User: The target is an acylphosphatase from Pseudomonadota: MPERKSPTPEQHSSMPDGKSPLPAASAPAADAIARRLRIHGRVQGVWYRGSATAEAARLGLSGWVRNRSDGTVEALAIGPLVKVETFVAWAHRGPENARVSRVEVFEAELERLTGFEQRPTV
The starting nanobody, numbered sequentially along the chain, is: ELQLVESGGGLVQAGGSLTVSCAASGSTSNIYVMGWSRQAPGKERELVAEILNDGTTNYADTVKGRFTISRDNAKNTLYLQMNSLKPEDTAMYYCAAIVINYATGSQQFYWGQGTQVTVSG

Co-folded model of the target and the binder:
């Protein structure tokens, strides 16, 4: 189902008391979704992580990207549904020198992140 | 419109050191990632090192501990310090940048012409 429109997803939840000046019902699920990706193919050593970071920045997404020791790339993308779907579509293409053979997409729980970072290989 | 020009390549003995540089000119705004790839004869181009606009660096496993990437934003210049060079490091070294074009909603790669590094012995 399409996501509802929502207030700015980068909530200012640092307010002093128990109530945020944003609408108190700022539900994370209404404003943001998370998708975890596993990307297969010739996807390491081809600037995939740098390109994914640039794409996430372009889309205003938070999350992370990392290489895995099995040769795949793993990512978490968090943000509005339409933006996350755009990121997933990009992931199927990748940067110019990548040869993406498959992208697995999983629903994921939201993480409290303020940007999109590269993480160590696991 | 963004131009990348590498320099500093050359012939060096195994175990030696060399620094290659990449000067960026033209439209340098919106660069999100810069880095180095290399291509040895008969091989595909491979990422050597990258540096993000937040300073995060990544290295290929084959160069970790020997190579250091750095960036001088005031000079719009990217560097790759290569120590403990091996014959296997022989390659054409290319500077690259990833730029976001907000008007077209796309990212674009820019590549330099390359500088040859040859490690003998």
């Amino acid at each position: 189902m399409p996501e509802r429109k929502s207030p700015t997803p980068e909530q200012h939840s640092s307010m002093p008391d128990g109530k945020s000046p944003l609408p108190a019902a700022s539900a994370p699920a209404a404003d943001a979704i998370a998708r975890r990706l596993r990307i297969h193919g010739r996807v390491q050593g081809v600037w995939y992580r740098g390109s994914a970071t640039a794409e996430a920045a372009r889309l205003g997404l938070s999350g992370w990207v990392r290489n895995r020791s099995d040769g795949t790339v793993e990512a978490l993308a968090i943000g509005p549904l339409v933006k996350v779907e755009t990121f997933v579509a990009w992931a199927h293409r990748g940067p110019e020198n990548a040869r993406v053979s498959r992208v697995e997409v999983f629903e994921a729980e939201l993480e409290r992140l303020t940007g999109f970072e590269q993480r160590p290989t696991v | 419109e963004l131009q990348l020009v590498e320099s500093g390549g050359g012939l060096v003995q195994a175990g030696g050191s060399l620094t290659v540089s990449c000067a960026a000119s033209g439209s340098t705004s919106n660069i999100y990632v810069m880095g180095w790839s290399r291509q040895a004869p008969g091989k595909e181009r491979e990422l050597v090192a990258e540096i993000l606009n937040d300073g995060t660096t990544n290295y290929a496993d084959t160069v970790k501990g020997r190579f250091t990437i750095s960036r001088d934003n005031a000079k719009n210049t990217l560097y790759l310090q290569m120590n403990s060079l091996k014959p296997e490091d022989t390659a054409m070294y290319y500077c690259a940048a990833i730029v976001i074009n907000y008007a077209t909603g796309s990212q674009q790669f820019y590549w330099g012409q390359g500088t040859q590094v040859t490690v003998s012995g």

Model: All structures and binding effects here come from computed models of the complex, not from measurements.

User: In the first round, which direction does binding move with the nanobody swaps A96W and Q107M?

Model: Sharply downward, the prediction says. In CDR3, A96 rests against target W47, and Q107 hydrogen-bonds to target S51 and E55. The variant has no reliable placement. Tryptophan may crowd the site, and methionine cannot replace glutamine's polar bonds, but either could be responsible. Both are dropped.

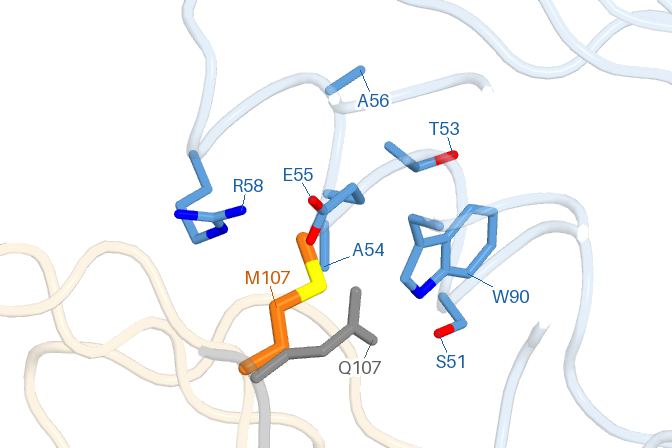
Q107M laid onto the earlier pose near target S51 and E55, with the old side chain gray, the new one orange and target residues blue. Dashes in these pictures mark polar contacts in a single prediction; the text follows the consensus of the predictions, so the two can differ.

User: Do Y32F and G105P bring about stronger binding than the starting design's?

Model: Yes, stronger binding is predicted, and this becomes the working design. In CDR1, F32 keeps tyrosine's contacts with A54 and A57 on the target helix and adds T53. In CDR3, P105 only grazes target R58, where glycine made a backbone hydrogen bond. A less polar ring may suit those small helix residues, or proline may stiffen the loop; this round cannot separate them.

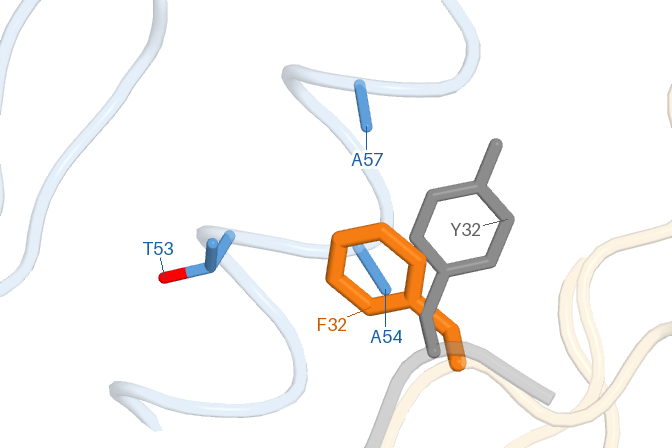
Y32F beside target T53, A54 and A57.

User: Determine whether binding rises after L52I.

Model: No, predicted binding stays flat. This CDR2 residue still touches target T53 and now reaches Q118, so either hydrophobic shape seems acceptable. The working design keeps L52.

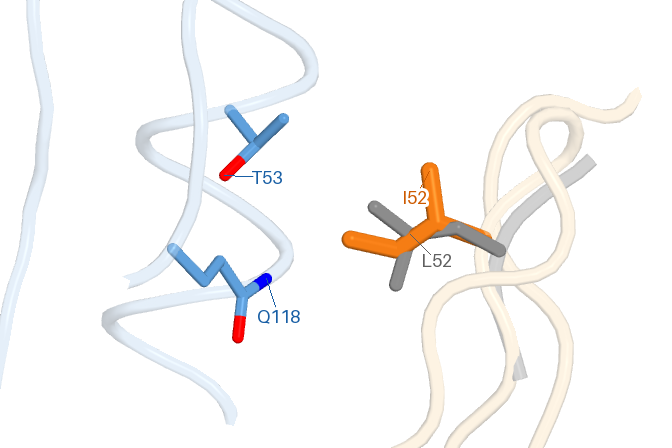
L52I with target T53 and Q118.

User: Where does a variant with I98H and T104W stand relative to the working design?

Model: Far behind in predicted binding, so neither CDR3 swap stays. I98 lies against target W47 and S51; histidine hydrogen-bonds to S51 but loses W47. T104 brushes target R58, while tryptophan finds no lasting partner. Lost hydrophobic packing on target W47 is a plausible cause, though the swaps are not isolated.

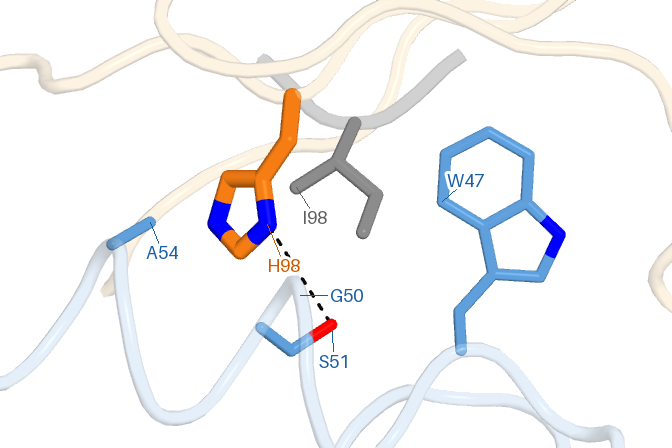
I98H among target W47, G50, S51 and A54.

User: Predict the outcome of I100M on complex formation.

Model: Complex formation is predicted to be disfavoured. I100, in CDR3, sits against target A54 and R58, whereas methionine only skims A57. A compact, branched side chain probably fits this helix face better than a flexible one. I100 stays.

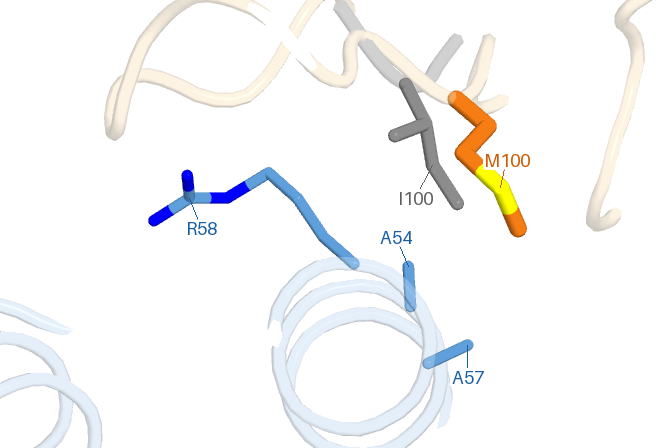
I100M beside target A54, A57 and R58.

User: Which way does binding move with F109I?

Model: Steeply downward in the model, so the swap is dropped. The CDR3 ring spans target W47, P95 and E96, but isoleucine reaches only W47. The pose shifts: binder E50 gains a hydrogen bond to target W47 as binder S37 loses one, and packing on target G50 and T53 is lost. Isoleucine may be too short to hold the target's P95–E96 loop.

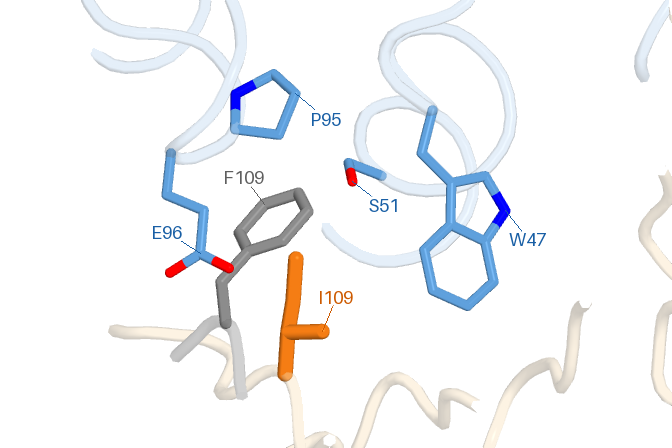
F109I with target W47, P95 and E96.

User: Do Y102R and Q107R give stronger binding than the working design's?

Model: No, predicted binding weakens, and neither is kept. In CDR3, Y102R trades packing on target R58 for a hydrogen bond to the A57 backbone. Q107R loses the bonds to target S51 with no steady replacement. Contacts with target G50, T53 and P95 also lapse. Added positive charge near target R58 may be unwelcome.

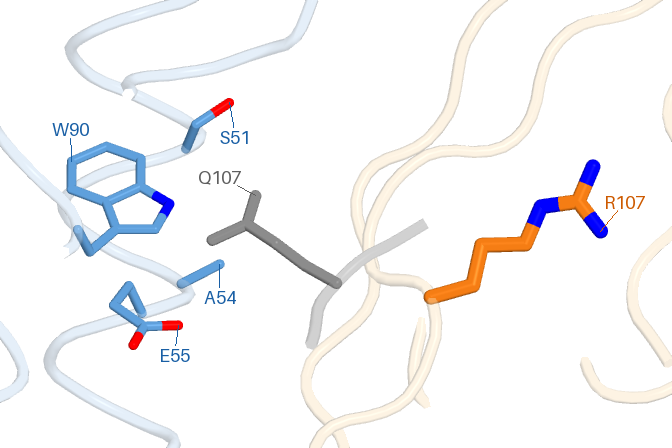
Q107R near target S51, A54 and E55.

User: Determine whether binding rises after F32E and N101S.

Model: No, it is predicted to stay about level, so the working design stands. Binder E32 retains only target A54 of the ring's partners, and binder V33 loses target W47. CDR3 position 101 hardly meets target R58 either way. The contacts do not explain why the lost packing costs so little.

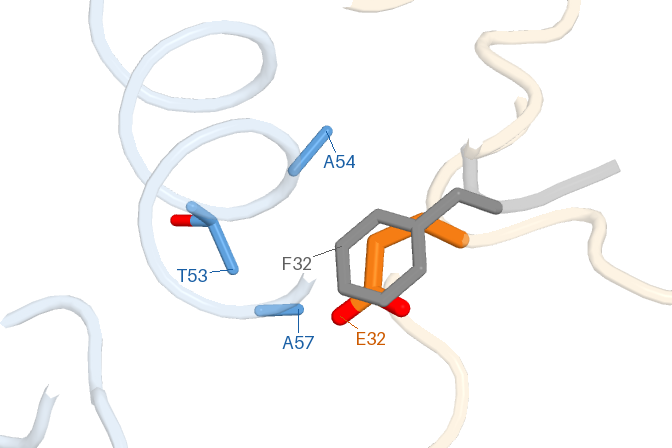
F32E beside target T53, A54 and A57.

User: Where does Y102W with Q107R stand against the working design?

Model: Behind it in predicted binding, and both are set aside. W102 leans on target R58 as tyrosine does, while R107 again gives up the bonds to target S51. Binder E50 gains contact with target W47, apparently without compensating. Suspicion falls on Q107R, though this pairing does not isolate it.

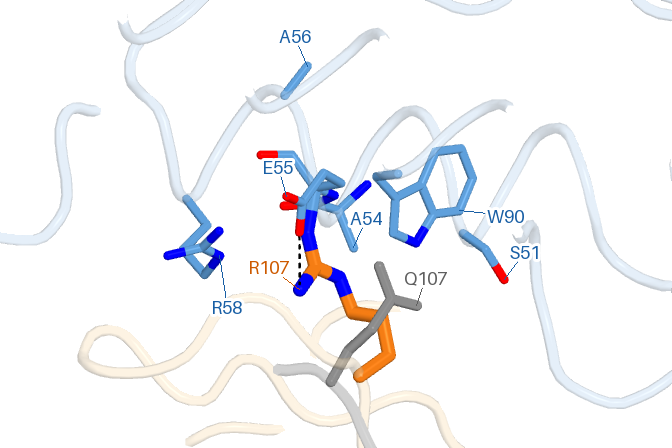
Q107R with target S51, E55, R58 and W90.

User: Predict the effect of F109E on complex formation.

Model: Complex formation is predicted to be favoured, and E109 joins the working design. Glutamate leaves target W47 but stays against P95 and E96, adding a hydrogen bond to the E96 backbone. Binder E50 replaces S37 in bonding to target W47, while some packing on target G45 and G50 goes. The new bonds may outweigh the repulsion between the neighbouring glutamates. Unlike isoleucine, both phenylalanine and glutamate reach the target's P95–E96 loop, which suggests that holding it matters.

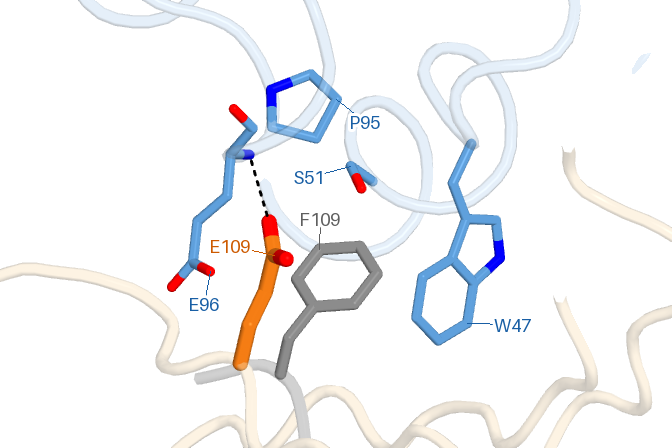
F109E with target W47, P95 and E96.

User: Which direction does binding take with E50T and E109R?

Model: Far downward, by prediction, so both are discarded. E50, in CDR2, hydrogen-bonds to target W47 and Q118, and E109 holds target P95 and E96. Arginine might seem a natural partner for that acidic loop residue, yet no trustworthy pose emerges. Threonine may be too short or arginine may fit poorly; their effects cannot be separated.

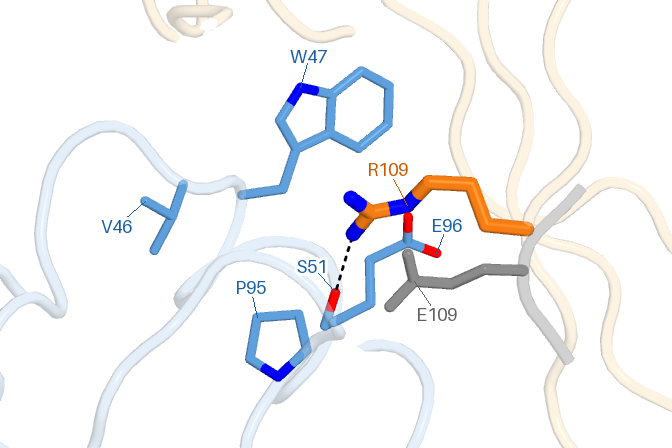
E109R near target W47, P95 and E96.

User: Does Q107N bring about stronger binding?

Model: No, modelled binding roughly matches the working design's, and Q107 stays. Glutamine bonds to target E55 and the S51 backbone. Asparagine instead bonds to the target's A54 backbone and touches R58, while binder I100 loses target A54. The shorter amide seems to compensate with different partners on the same helix.

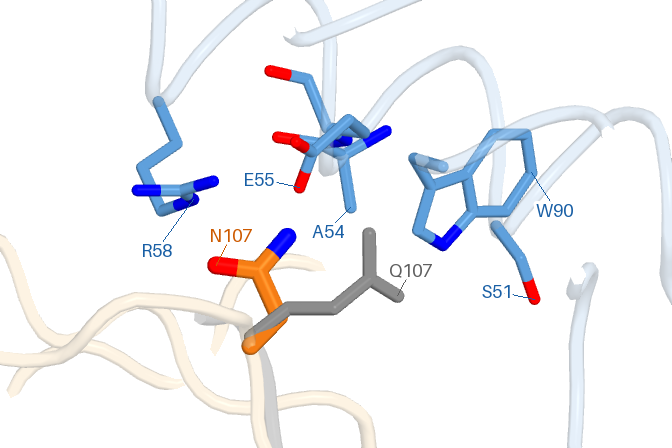
Q107N among target S51, A54, E55 and R58.

User: Determine whether binding rises after V33W and P105I.

Model: No, it is predicted to fall heavily, and neither carries forward. V33, in CDR1, nestles against target W47, and in the current working design the P105 backbone bonds to target R58. The variant cannot be placed with confidence. Crowding by tryptophan or a looser CDR3 could each contribute.

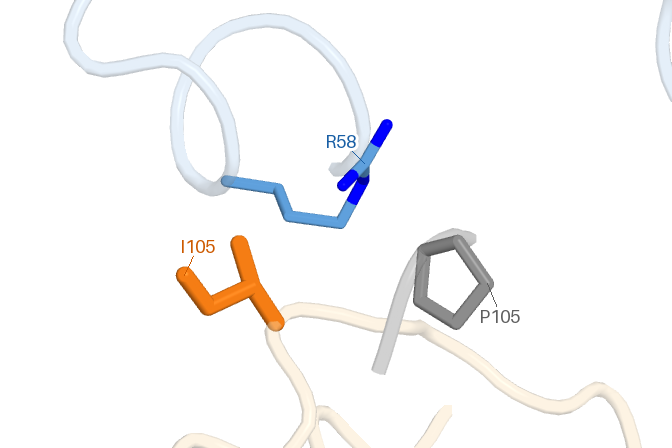
P105I laid onto the earlier pose beside target R58.

User: Where does F32Y with E109F stand relative to the working design?

Model: Far behind in computed binding, so F32 and E109 remain. Y32 touches target A57 but loses T53 and A54; F109 regains target W47 but loses E96. The pose shifts, and binder S37 takes back the bond to target W47 from binder E50. This agrees with the earlier gains without apportioning the loss.

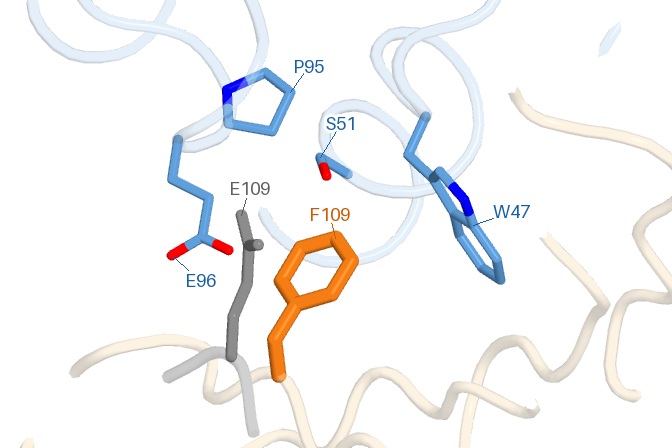
E109F with target W47, P95 and E96.

User: Predict the outcome of Q107R alone on complex formation.

Model: It is predicted to be strongly disfavoured, so Q107 stays. Arginine touches target E55 but loses the hydrogen bonds to it and to S51. Binder P105 also loses its bond to target R58, and binder E109 its packing on target P95 and E96. The long side chain probably unsettles CDR3 despite the nearby opposite charge, which supports suspecting it in the earlier pairs.

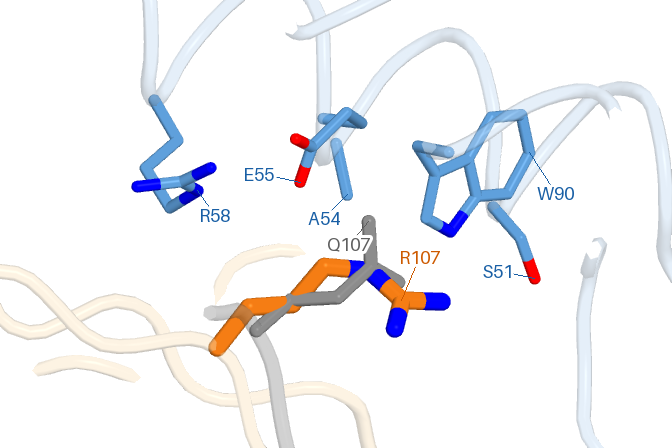
Q107R among target S51, A54, E55 and R58.

User: Which design is best overall?

Model: The one carrying Y32F, G105P and F109E has a confidently modelled interface and is predicted to bind far better than the start: ELQLVESGGGLVQAGGSLTVSCAASGSTSNIFVMGWSRQAPGKERELVAEILNDGTTNYADTVKGRFTISRDNAKNTLYLQMNSLKPEDTAMYYCAAIVINYATPSQQEYWGQGTQVTVSG

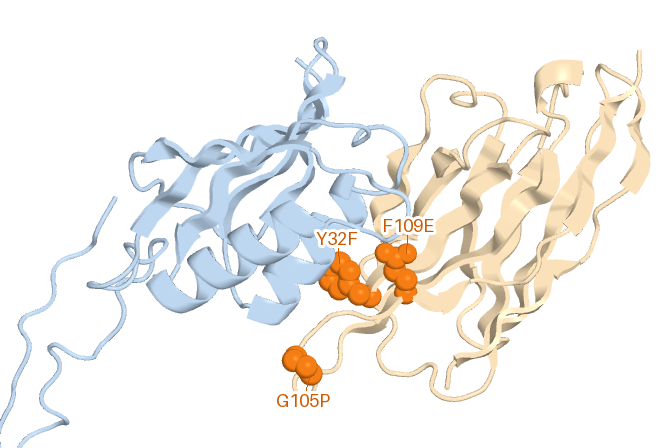
The whole final complex, target pale blue and binder pale orange, with the side chains changed by Y32F, G105P and F109E as orange spheres.

User: What does this target want from a binder?

Model: The predictions favour compact hydrophobic side chains around target W47, supplied by binder V33, L47, A96 and I98, with W111 alongside and a hydrogen bond from E50. Framework residues E44, R45 and L47 hold target loop residues R42, G45 and R99, though no round tests them.

Along the target helix, they favour branched I100 and a neutral amide at binder position 107. Binder F32 and P105 help as a pair, while position 52 accepts leucine or isoleucine. At binder position 109, they favour a side chain that reaches target P95 and E96, preferably a glutamate that bonds to the backbone there.

They argue against I100M, F109I and Q107R individually. Less certainly, since these come in pairs, they disfavour tryptophan at binder position 33 or 96, histidine at 98, threonine at 50 and arginine at 109. In these models, fit and hydrogen bonding are better guides than matching opposite charges.